# Fitting a nanobody to a Tfx family protein

How can a binder cover exposed nonpolar side chains while satisfying the charges and backbone groups around them? That is the problem posed by a patch of helices and loops on a Tfx family DNA-binding protein from Methanoregula.

The target, which may be one domain of the protein: MLKKNSILTNRQKEVLRYRRDGLAQWQVAQILNVSESAISVVERAAKKNIRLAKKTLDAFYTMDARFFCTIKEGANLFEAIVMIADEANKAGFTITADPVELVRQLRTENPECINDQAVRGYIKVFIRDNGQVYFECFYE

The starting nanobody: QVQLVESGGGLVQAGGSLRLSCAASGFKNRKYNSYWYRQAPGKEREWVAAILKSGNLEEYADSVKGRFTISRDNAKNTVYLQMNSLKPEDTAVYYCYVHSGTNYWGQGTQVTVSA

The two are predicted to dock like this:
């Protein structure tokens, strides 16, 4: 019972594992002896559950962080991050990470909101008193 | 104490070249990522280029790719910005920047590109 504390079903996990191994949806369908459309539905539901779980964790972690600003669509990542660091410093925060580290964090944690050097959608920025930065990405 | 001092700015005709220098004191440039920014009158500060502490990776804003080159001379503890094929839109005060626990900015050097 405790091992079922994931919102991903066993079928969803199985499909995601094959996809991460590089198999196309039609290949997964053949392995699992179902239609390709059935795999597409399962994968879409799995990705929705992952997205909701990430949003839930973001909400929990930002409860103790202050909303600072929003990075708008089209903004260059290096410009936005250094402006945020400079404005945060003026407001009495010290951001602990270097701009390159924050850009890497954005690209790693929120790839759906990044197009090369620019933001797609928008990103809310939260800062804790210890200078840690959290990003909440909105892209559709 | 950390200090960054820019030099090499000036007046140049469109199509010309300038080389900016950012001399550092109070730390070793090779230990930190270094950045160039610029600010034109009435505009927000704009990122221009970055060079990683490893020296192996350089990043450029799309507006300057192919025209500008950032480099570092560890022996002189200096970061450079070679600016070629200058355009009037490159007119700005150019700043070097390092993040080392806090933000360190140089005082800036004026670049003016005439038509």
């Amino acid at each position: 019972m405790l091992k079922k504390n994931s919102i991903l079903t066993n079928r969803q996990k199985e499909v995601l594992r094959y996809r991460r191994d590089g198999l196309a949806q039609w290949q997964v369908a053949q392995i699992l002896n179902v239609s390709e459309s059935a795999i597409s539905v399962v994968e879409r539901a799995a990705k929705k559950n992952i997205r909701l779980a990430k949003k839930t964790l973001d909400a929990f972690y930002t409860m103790d962080a202050r909303f600072f600003c929003t990075i708008k669509e089209g903004a260059n990542l290096f410009e936005a991050i250094v402006m945020i660091a400079d404005e945060a410093n003026k407001a009495g925060f010290t951001i602990t990470a270097d701009p390159v580290e924050l850009v890497r964090q954005l690209r790693t944690e929120n790839p759906e909101c990044i197009n090369d050097q620019a933001v797609r959608g928008y990103i809310k920025v939260f800062i804790r008193d210890n200078g840690q930065v959290y990003f909440e990405c909105f892209y559709e | 104490q950390v200090q960054l001092v820019e030099s090499g700015g000036g007046l140049v005709q469109a199509g010309g070249s300038l080389r900016l220098s950012c001399a550092a004191s109070g730390f070793k440039n090779r230990k930190y990522n270094s950045y160039w920014y610029r600010q034109a009158p009435g505009k927000e500060r704009e990122w221009v280029a970055a060079i990683l502490k490893s020296g192996n990776l350089e990043e450029y804003a799309d507006s300057v790719k192919g025209r500008f080159t950032i480099s570092r001379d560890n022996a002189k503890n200096t970061v450079y910005l070679q600016m070629n094929s200058l355009k009037p839109e490159d007119t700005a005060v150019y700043y070097c920047y390092v993040h080392s626990g806090t933000n360190y900015w140089g005082q800036g050097t004026q670049v003016t590109v005439s038509a």

All structures and binding outcomes here come from computation, and none has been measured. Numbering runs sequentially along each chain and follows no antibody scheme. Every change is made to the binder, and each variant is compared with the baseline, the best design so far.

## 1. What does changing histidine 99 to tyrosine do?

Prediction: This CDR3 change is expected to enhance affinity greatly, and it becomes the baseline. The starting nanobody has no reliable placement on the target. Tyr99 now rests against the target's Ala85 and Pro99 and hydrogen bonds to its Ile95 backbone. A ring tipped with a hydroxyl plausibly suits this mix of nonpolar surface and exposed main chain.

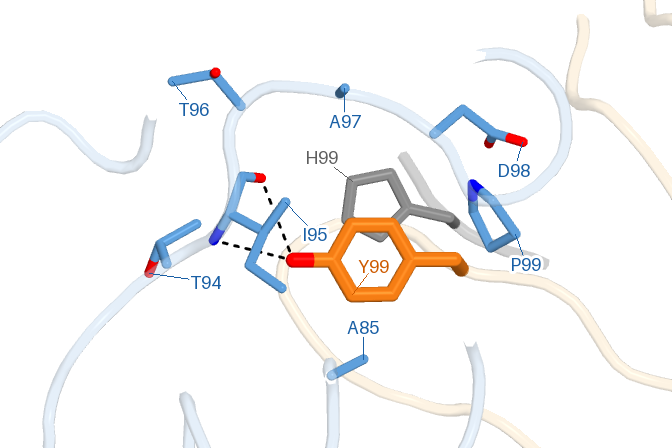
Histidine 99 (gray) to tyrosine (orange), with target residues including Ala85, Ile95 and Pro99 in blue. Here and below, any dashes link polar atoms that lie close in one sampled model; the text counts only contacts that most of the models share.

## 2. What about leucine 57 to aspartate with glutamate 59 to leucine?

Prediction: The pair is predicted to weaken binding, so the baseline stays. In CDR2, Leu59 still touches target Phe78 but cannot make the salt bridge that Glu59 forms with target Arg107. Leu57 grazes target Arg104, whereas Asp57 finds no lasting partner. The lost bridge is a likely cost, though the two changes are not tested separately.

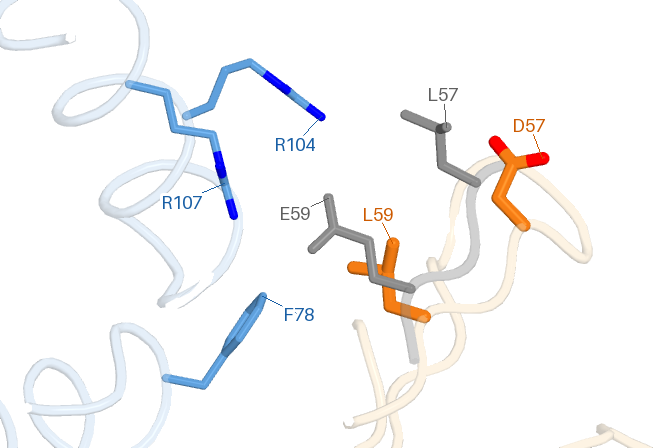
Leucine 57 to aspartate and glutamate 59 to leucine, with target Phe78, Arg104 and Arg107.

## 3. How does threonine 102 to arginine fare?

Prediction: Expected affinity is about the same, and the change is not kept. Thr102 in CDR3 hydrogen bonds to target Asn89, which arginine only brushes. That bond appears dispensable in this variant.

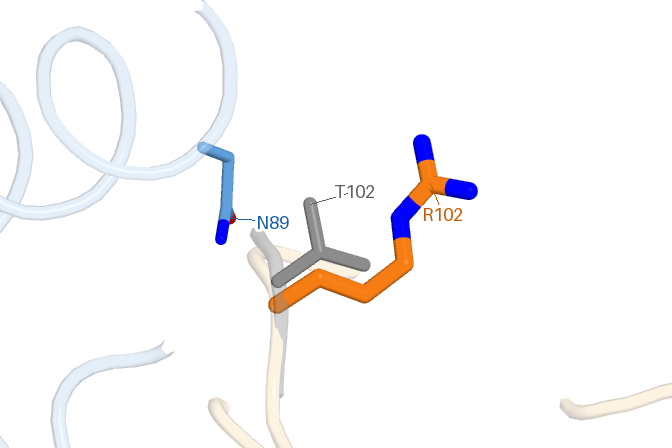
Threonine 102 to arginine, with target Asn89.

## 4. What follows from tyrosine 99 to phenylalanine?

Prediction: Binding is predicted to weaken sharply, and tyrosine stays. Phe99 lies against target Ala97, Asp98 and Pro99, but the Ala85 contact and the bond to the Ile95 backbone are gone. Binder Tyr37 and Asn103 lose contacts too. Only a hydroxyl separates these side chains, which suggests that it helps position the wider interface.

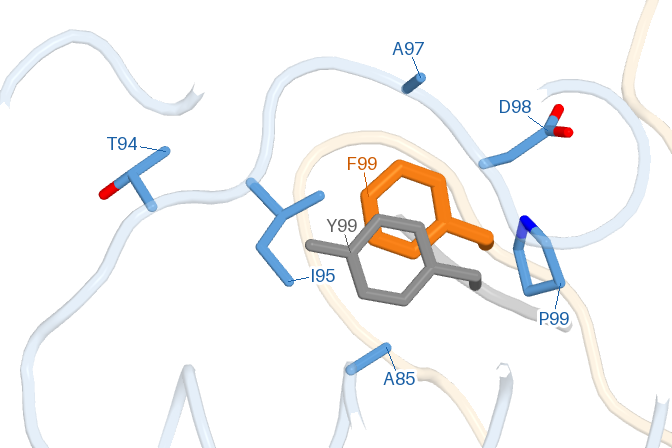
Tyrosine 99 to phenylalanine, with target Ala85, Ile95, Ala97, Asp98 and Pro99.

## 5. And tyrosine 99 to glutamine?

Prediction: This is expected to reduce affinity greatly, leaving the baseline in place. Tyrosine's contacts give way to a complex with no dependable arrangement. Glutamine can donate a hydrogen bond, but it probably lacks the reach and flat surface that the ring provides.

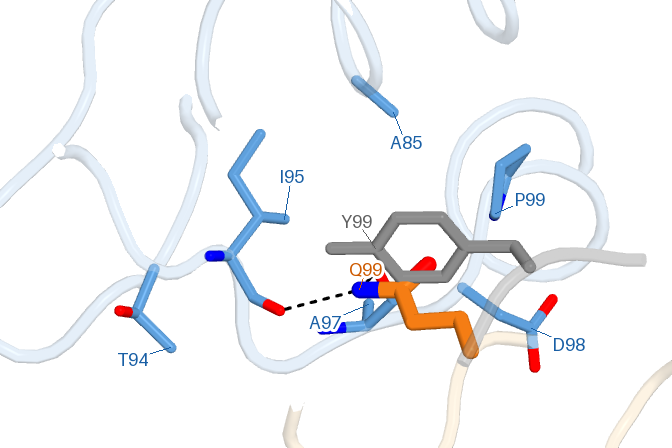
Tyrosine 99 to glutamine, with target Ala85, Ile95 and Pro99.

## 6. What if leucine 52 to isoleucine accompanies tyrosine 99 to phenylalanine?

Prediction: Together they are predicted to weaken binding substantially, and neither is kept. In the baseline, Leu52 of CDR2 sits against target Val100, but this variant cannot be placed with confidence. Phe99 is already costly alone, so the effect of isoleucine remains unknown.

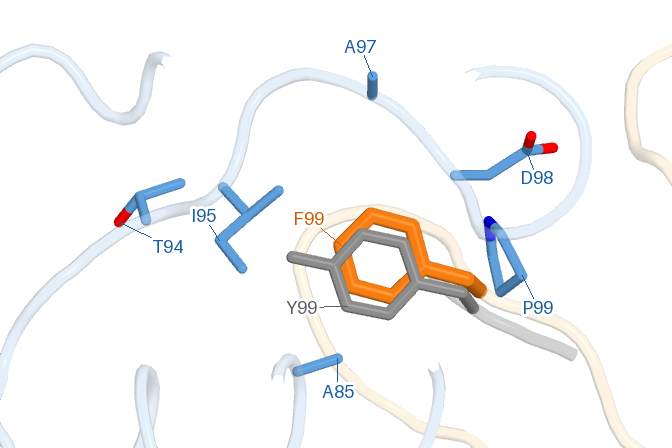
Tyrosine 99 to phenylalanine in this variant, with target Ala85, Ile95 and Pro99.

## 7. What does threonine 102 to serine do?

Prediction: Serine is expected to reduce affinity, so threonine remains. The hydrogen bond to target Asn89 fades to a light touch, and binder Tyr37 stops packing against target Phe78. Arginine gives up the same bond without a penalty, so that loss alone is a poor explanation. Perhaps the smaller serine supports the loop less well.

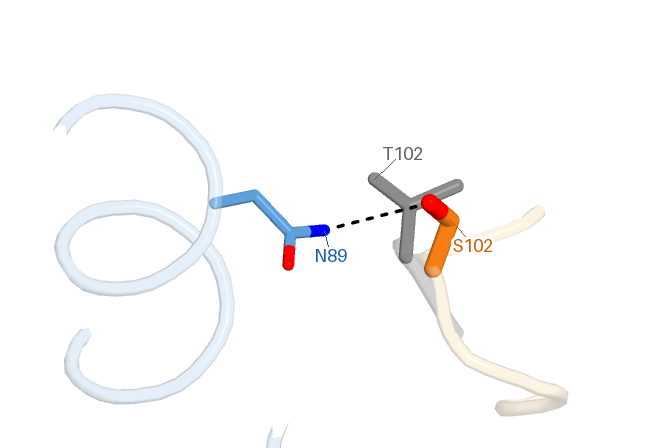
Threonine 102 to serine, with target Asn89.

## 8. How do alanine 50 to tyrosine and asparagine 103 to arginine fare together?

Prediction: A large reduction in affinity is expected, and the baseline holds. Before the changes, binder Ala50 just reaches target Phe78, and binder Asn103 hydrogen bonds to the backbone of target Val82. Afterward, no convincing binding geometry emerges. Either larger side chain could crowd the interface, and their effects cannot be separated.

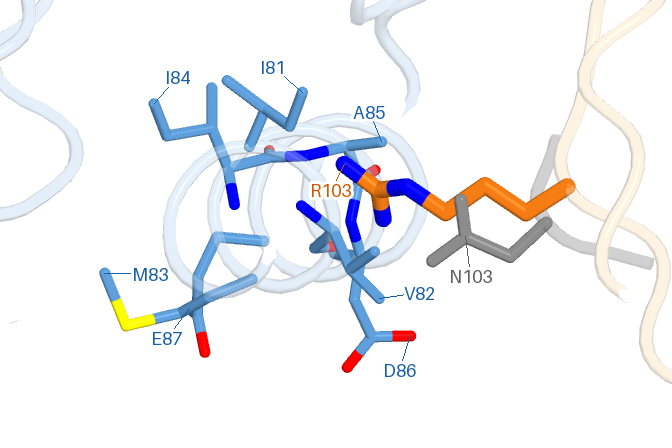
Asparagine 103 to arginine, laid onto the baseline's pose, with target Val82, Ala85 and Asp86.

## 9. What about threonine 102 to glutamine?

Prediction: Binding is predicted to be essentially unchanged, and the baseline keeps threonine. Like arginine, glutamine trades the hydrogen bond to target Asn89 for a glancing contact. Longer polar side chains seem tolerated here without adding anything.

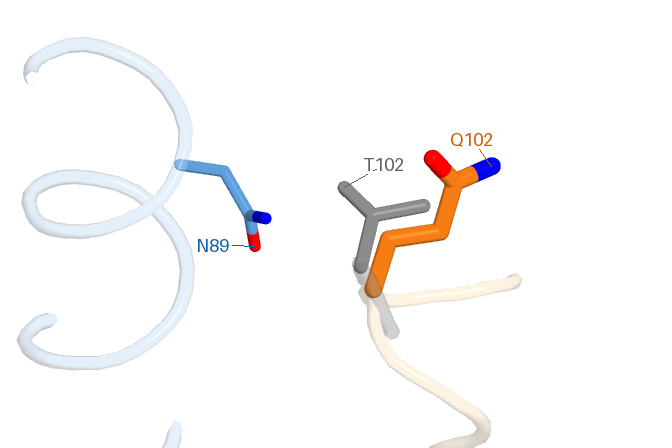
Threonine 102 to glutamine, with target Asn89.

## 10. What comes of tyrosine 35 to phenylalanine?

Prediction: This CDR1 change is predicted to weaken binding and is set aside. Tyr35 packs against the target's Phe78 and Pro99 while hydrogen bonding to its Asp98 and Val100 backbone. Phe35 makes neither bond and lies against target Phe78 and Ile81. A new salt bridge between binder Lys53 and target Asp98 apparently does not make up for the missing hydroxyl.

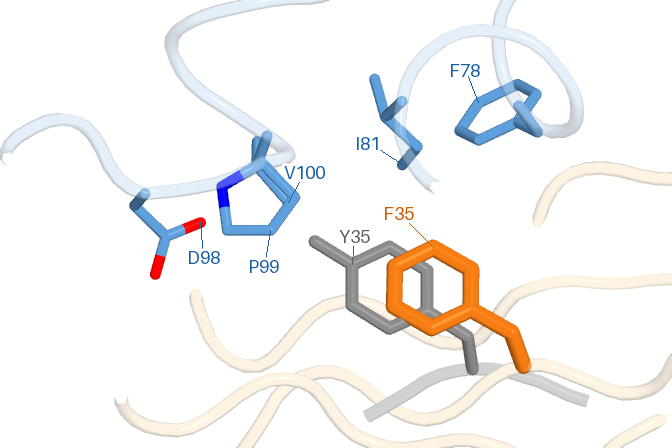
Tyrosine 35 to phenylalanine, with target Phe78, Ile81, Asp98, Pro99 and Val100.

## 11. How does leucine 57 to glutamate fare?

Prediction: Glutamate is predicted to strengthen binding and joins Tyr99 in the baseline. Where leucine only skims target Arg104, Glu57 forms a salt bridge with it. Glutamate is one carbon longer than aspartate, which may explain why the earlier Asp57 makes no such bridge, although that variant also changes position 59.

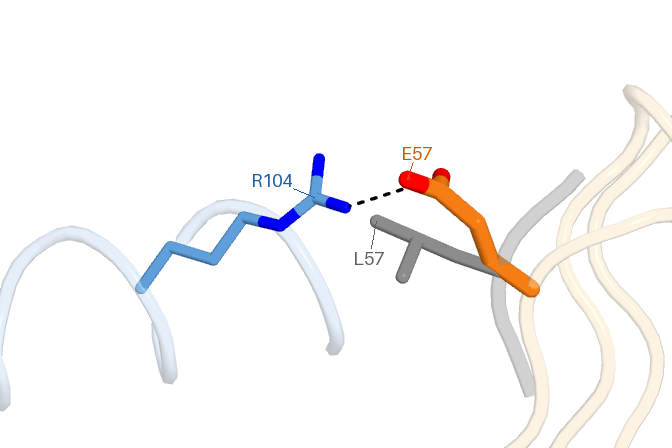
Leucine 57 to glutamate, with target Arg104.

## 12. What does arginine 30 to serine do?

Prediction: It is expected to reduce affinity sharply, so arginine stays. Neither residue makes a persistent target contact from this CDR1 position. Even so, binder Tyr97 loses its packing against target Pro99, and binder Asn103 loses its bond to target Val82. An indirect effect on loop shape is possible, but the local contacts do not explain the result.

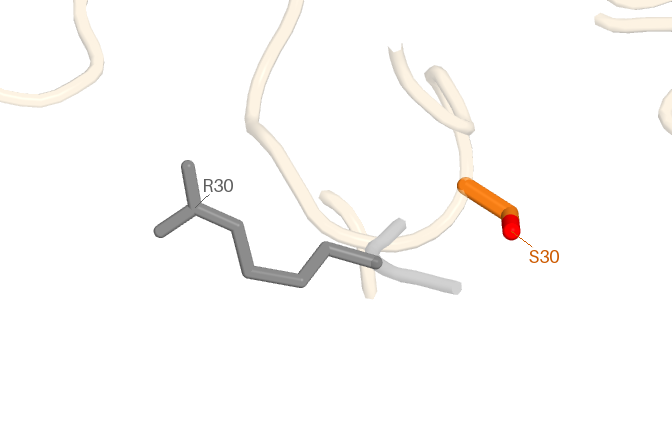
Arginine 30 to serine, with the baseline binder laid onto the new pose and no target residue near enough to draw.

## 13. And glycine 101 to aspartate?

Prediction: Much weaker binding is predicted, and glycine is retained. The backbone of binder Gly101 hydrogen bonds to target Asn89, while Asp101 loses that bond and merely grazes target Thr94. Binder Asn103 also loses its bond to target Val82. Glycine may allow a CDR3 turn that aspartate cannot easily adopt.

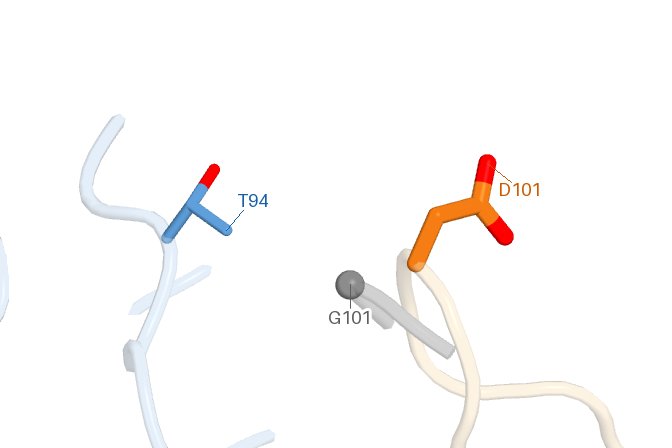
Glycine 101 to aspartate, with target Thr94.

## 14. What about lysine 28 to threonine with leucine 52 to threonine?

Prediction: The pair is expected to enhance affinity, and both changes enter the baseline. Binder position 28 has no stable target contact before or after. Thr52 touches target Val100 more lightly than leucine does, while binder Asn33 and Tyr35 now pack against that valine. The smaller residue may let its neighbors settle closer, but neither change can be credited alone.

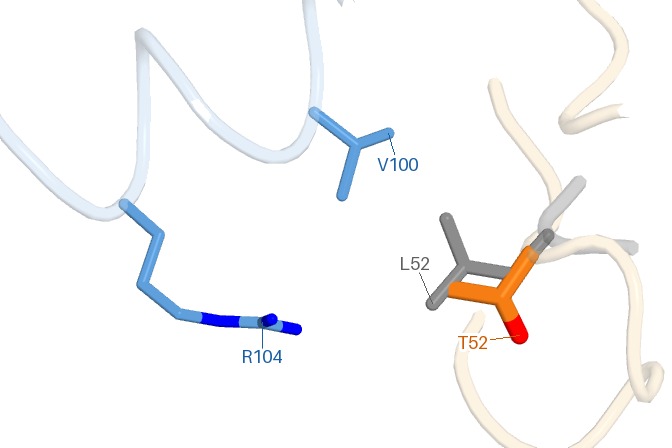
Leucine 52 to threonine, with target Val100 and Arg104.

## 15. What follows from tyrosine 99 to aspartate?

Prediction: Aspartate is predicted to weaken binding greatly and is not adopted. In this baseline, Tyr99 packs against target Ala85, Ile95, Ala97 and Pro99 and keeps its backbone hydrogen bond. With Asp99, the binder has no reliable placement. A short, charged side chain is probably a poor match for this largely nonpolar spot.

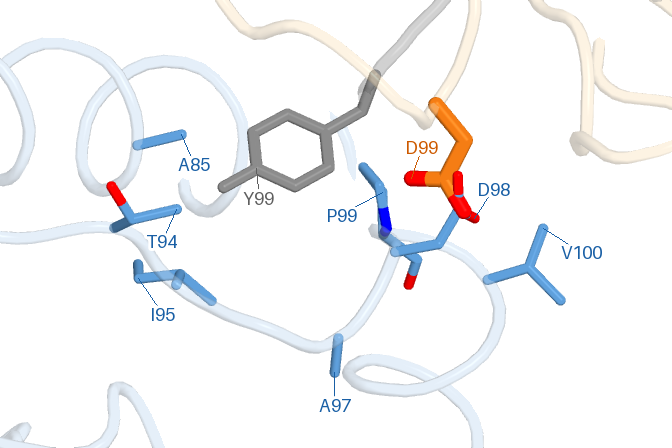
Tyrosine 99 to aspartate, laid onto the baseline's pose, with target Ala85, Ile95, Ala97 and Pro99.

## What this target wants from a binder

The best design is variant 14, which is predicted to bind far more strongly than the start, with a confidently modelled interface. It carries lysine 28 to threonine, leucine 52 to threonine, leucine 57 to glutamate and histidine 99 to tyrosine.

Its sequence: QVQLVESGGGLVQAGGSLRLSCAASGFTNRKYNSYWYRQAPGKEREWVAAITKSGNEEEYADSVKGRFTISRDNAKNTVYLQMNSLKPEDTAVYYCYVYSGTNYWGQGTQVTVSA

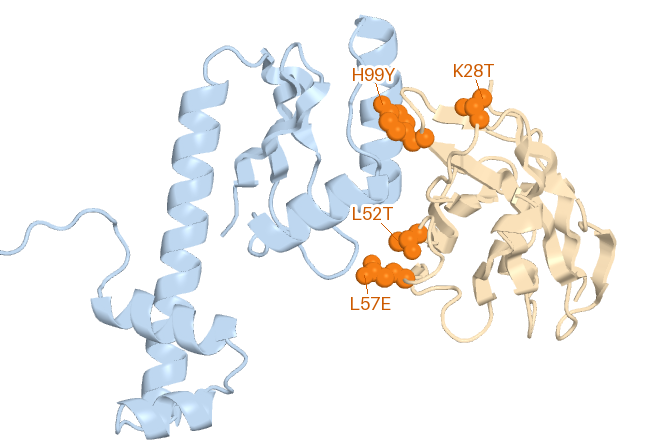
The final complex, with the target pale blue, the binder pale orange and the changed side chains as orange spheres.

The predictions favor tyrosines at binder positions 99 and 35, where the rings cover nonpolar surface and the hydroxyls appear to anchor the target's backbone. Binder Tyr37, Trp47, Tyr97 and Trp105, none of them varied here, extend that aromatic surface around target Phe78 and Val82. Glutamates at binder positions 57 and 59 pair with target Arg104 and Arg107.

The predictions also favor keeping the binder's Gly101 and Arg30, and taking its Thr28 and Thr52 as a pair. Position 102 accepts threonine, glutamine or arginine, while serine does less well. They argue against removing the hydroxyl at 35 or 99, putting glutamine or aspartate at 99, or enlarging positions 50 and 103 together.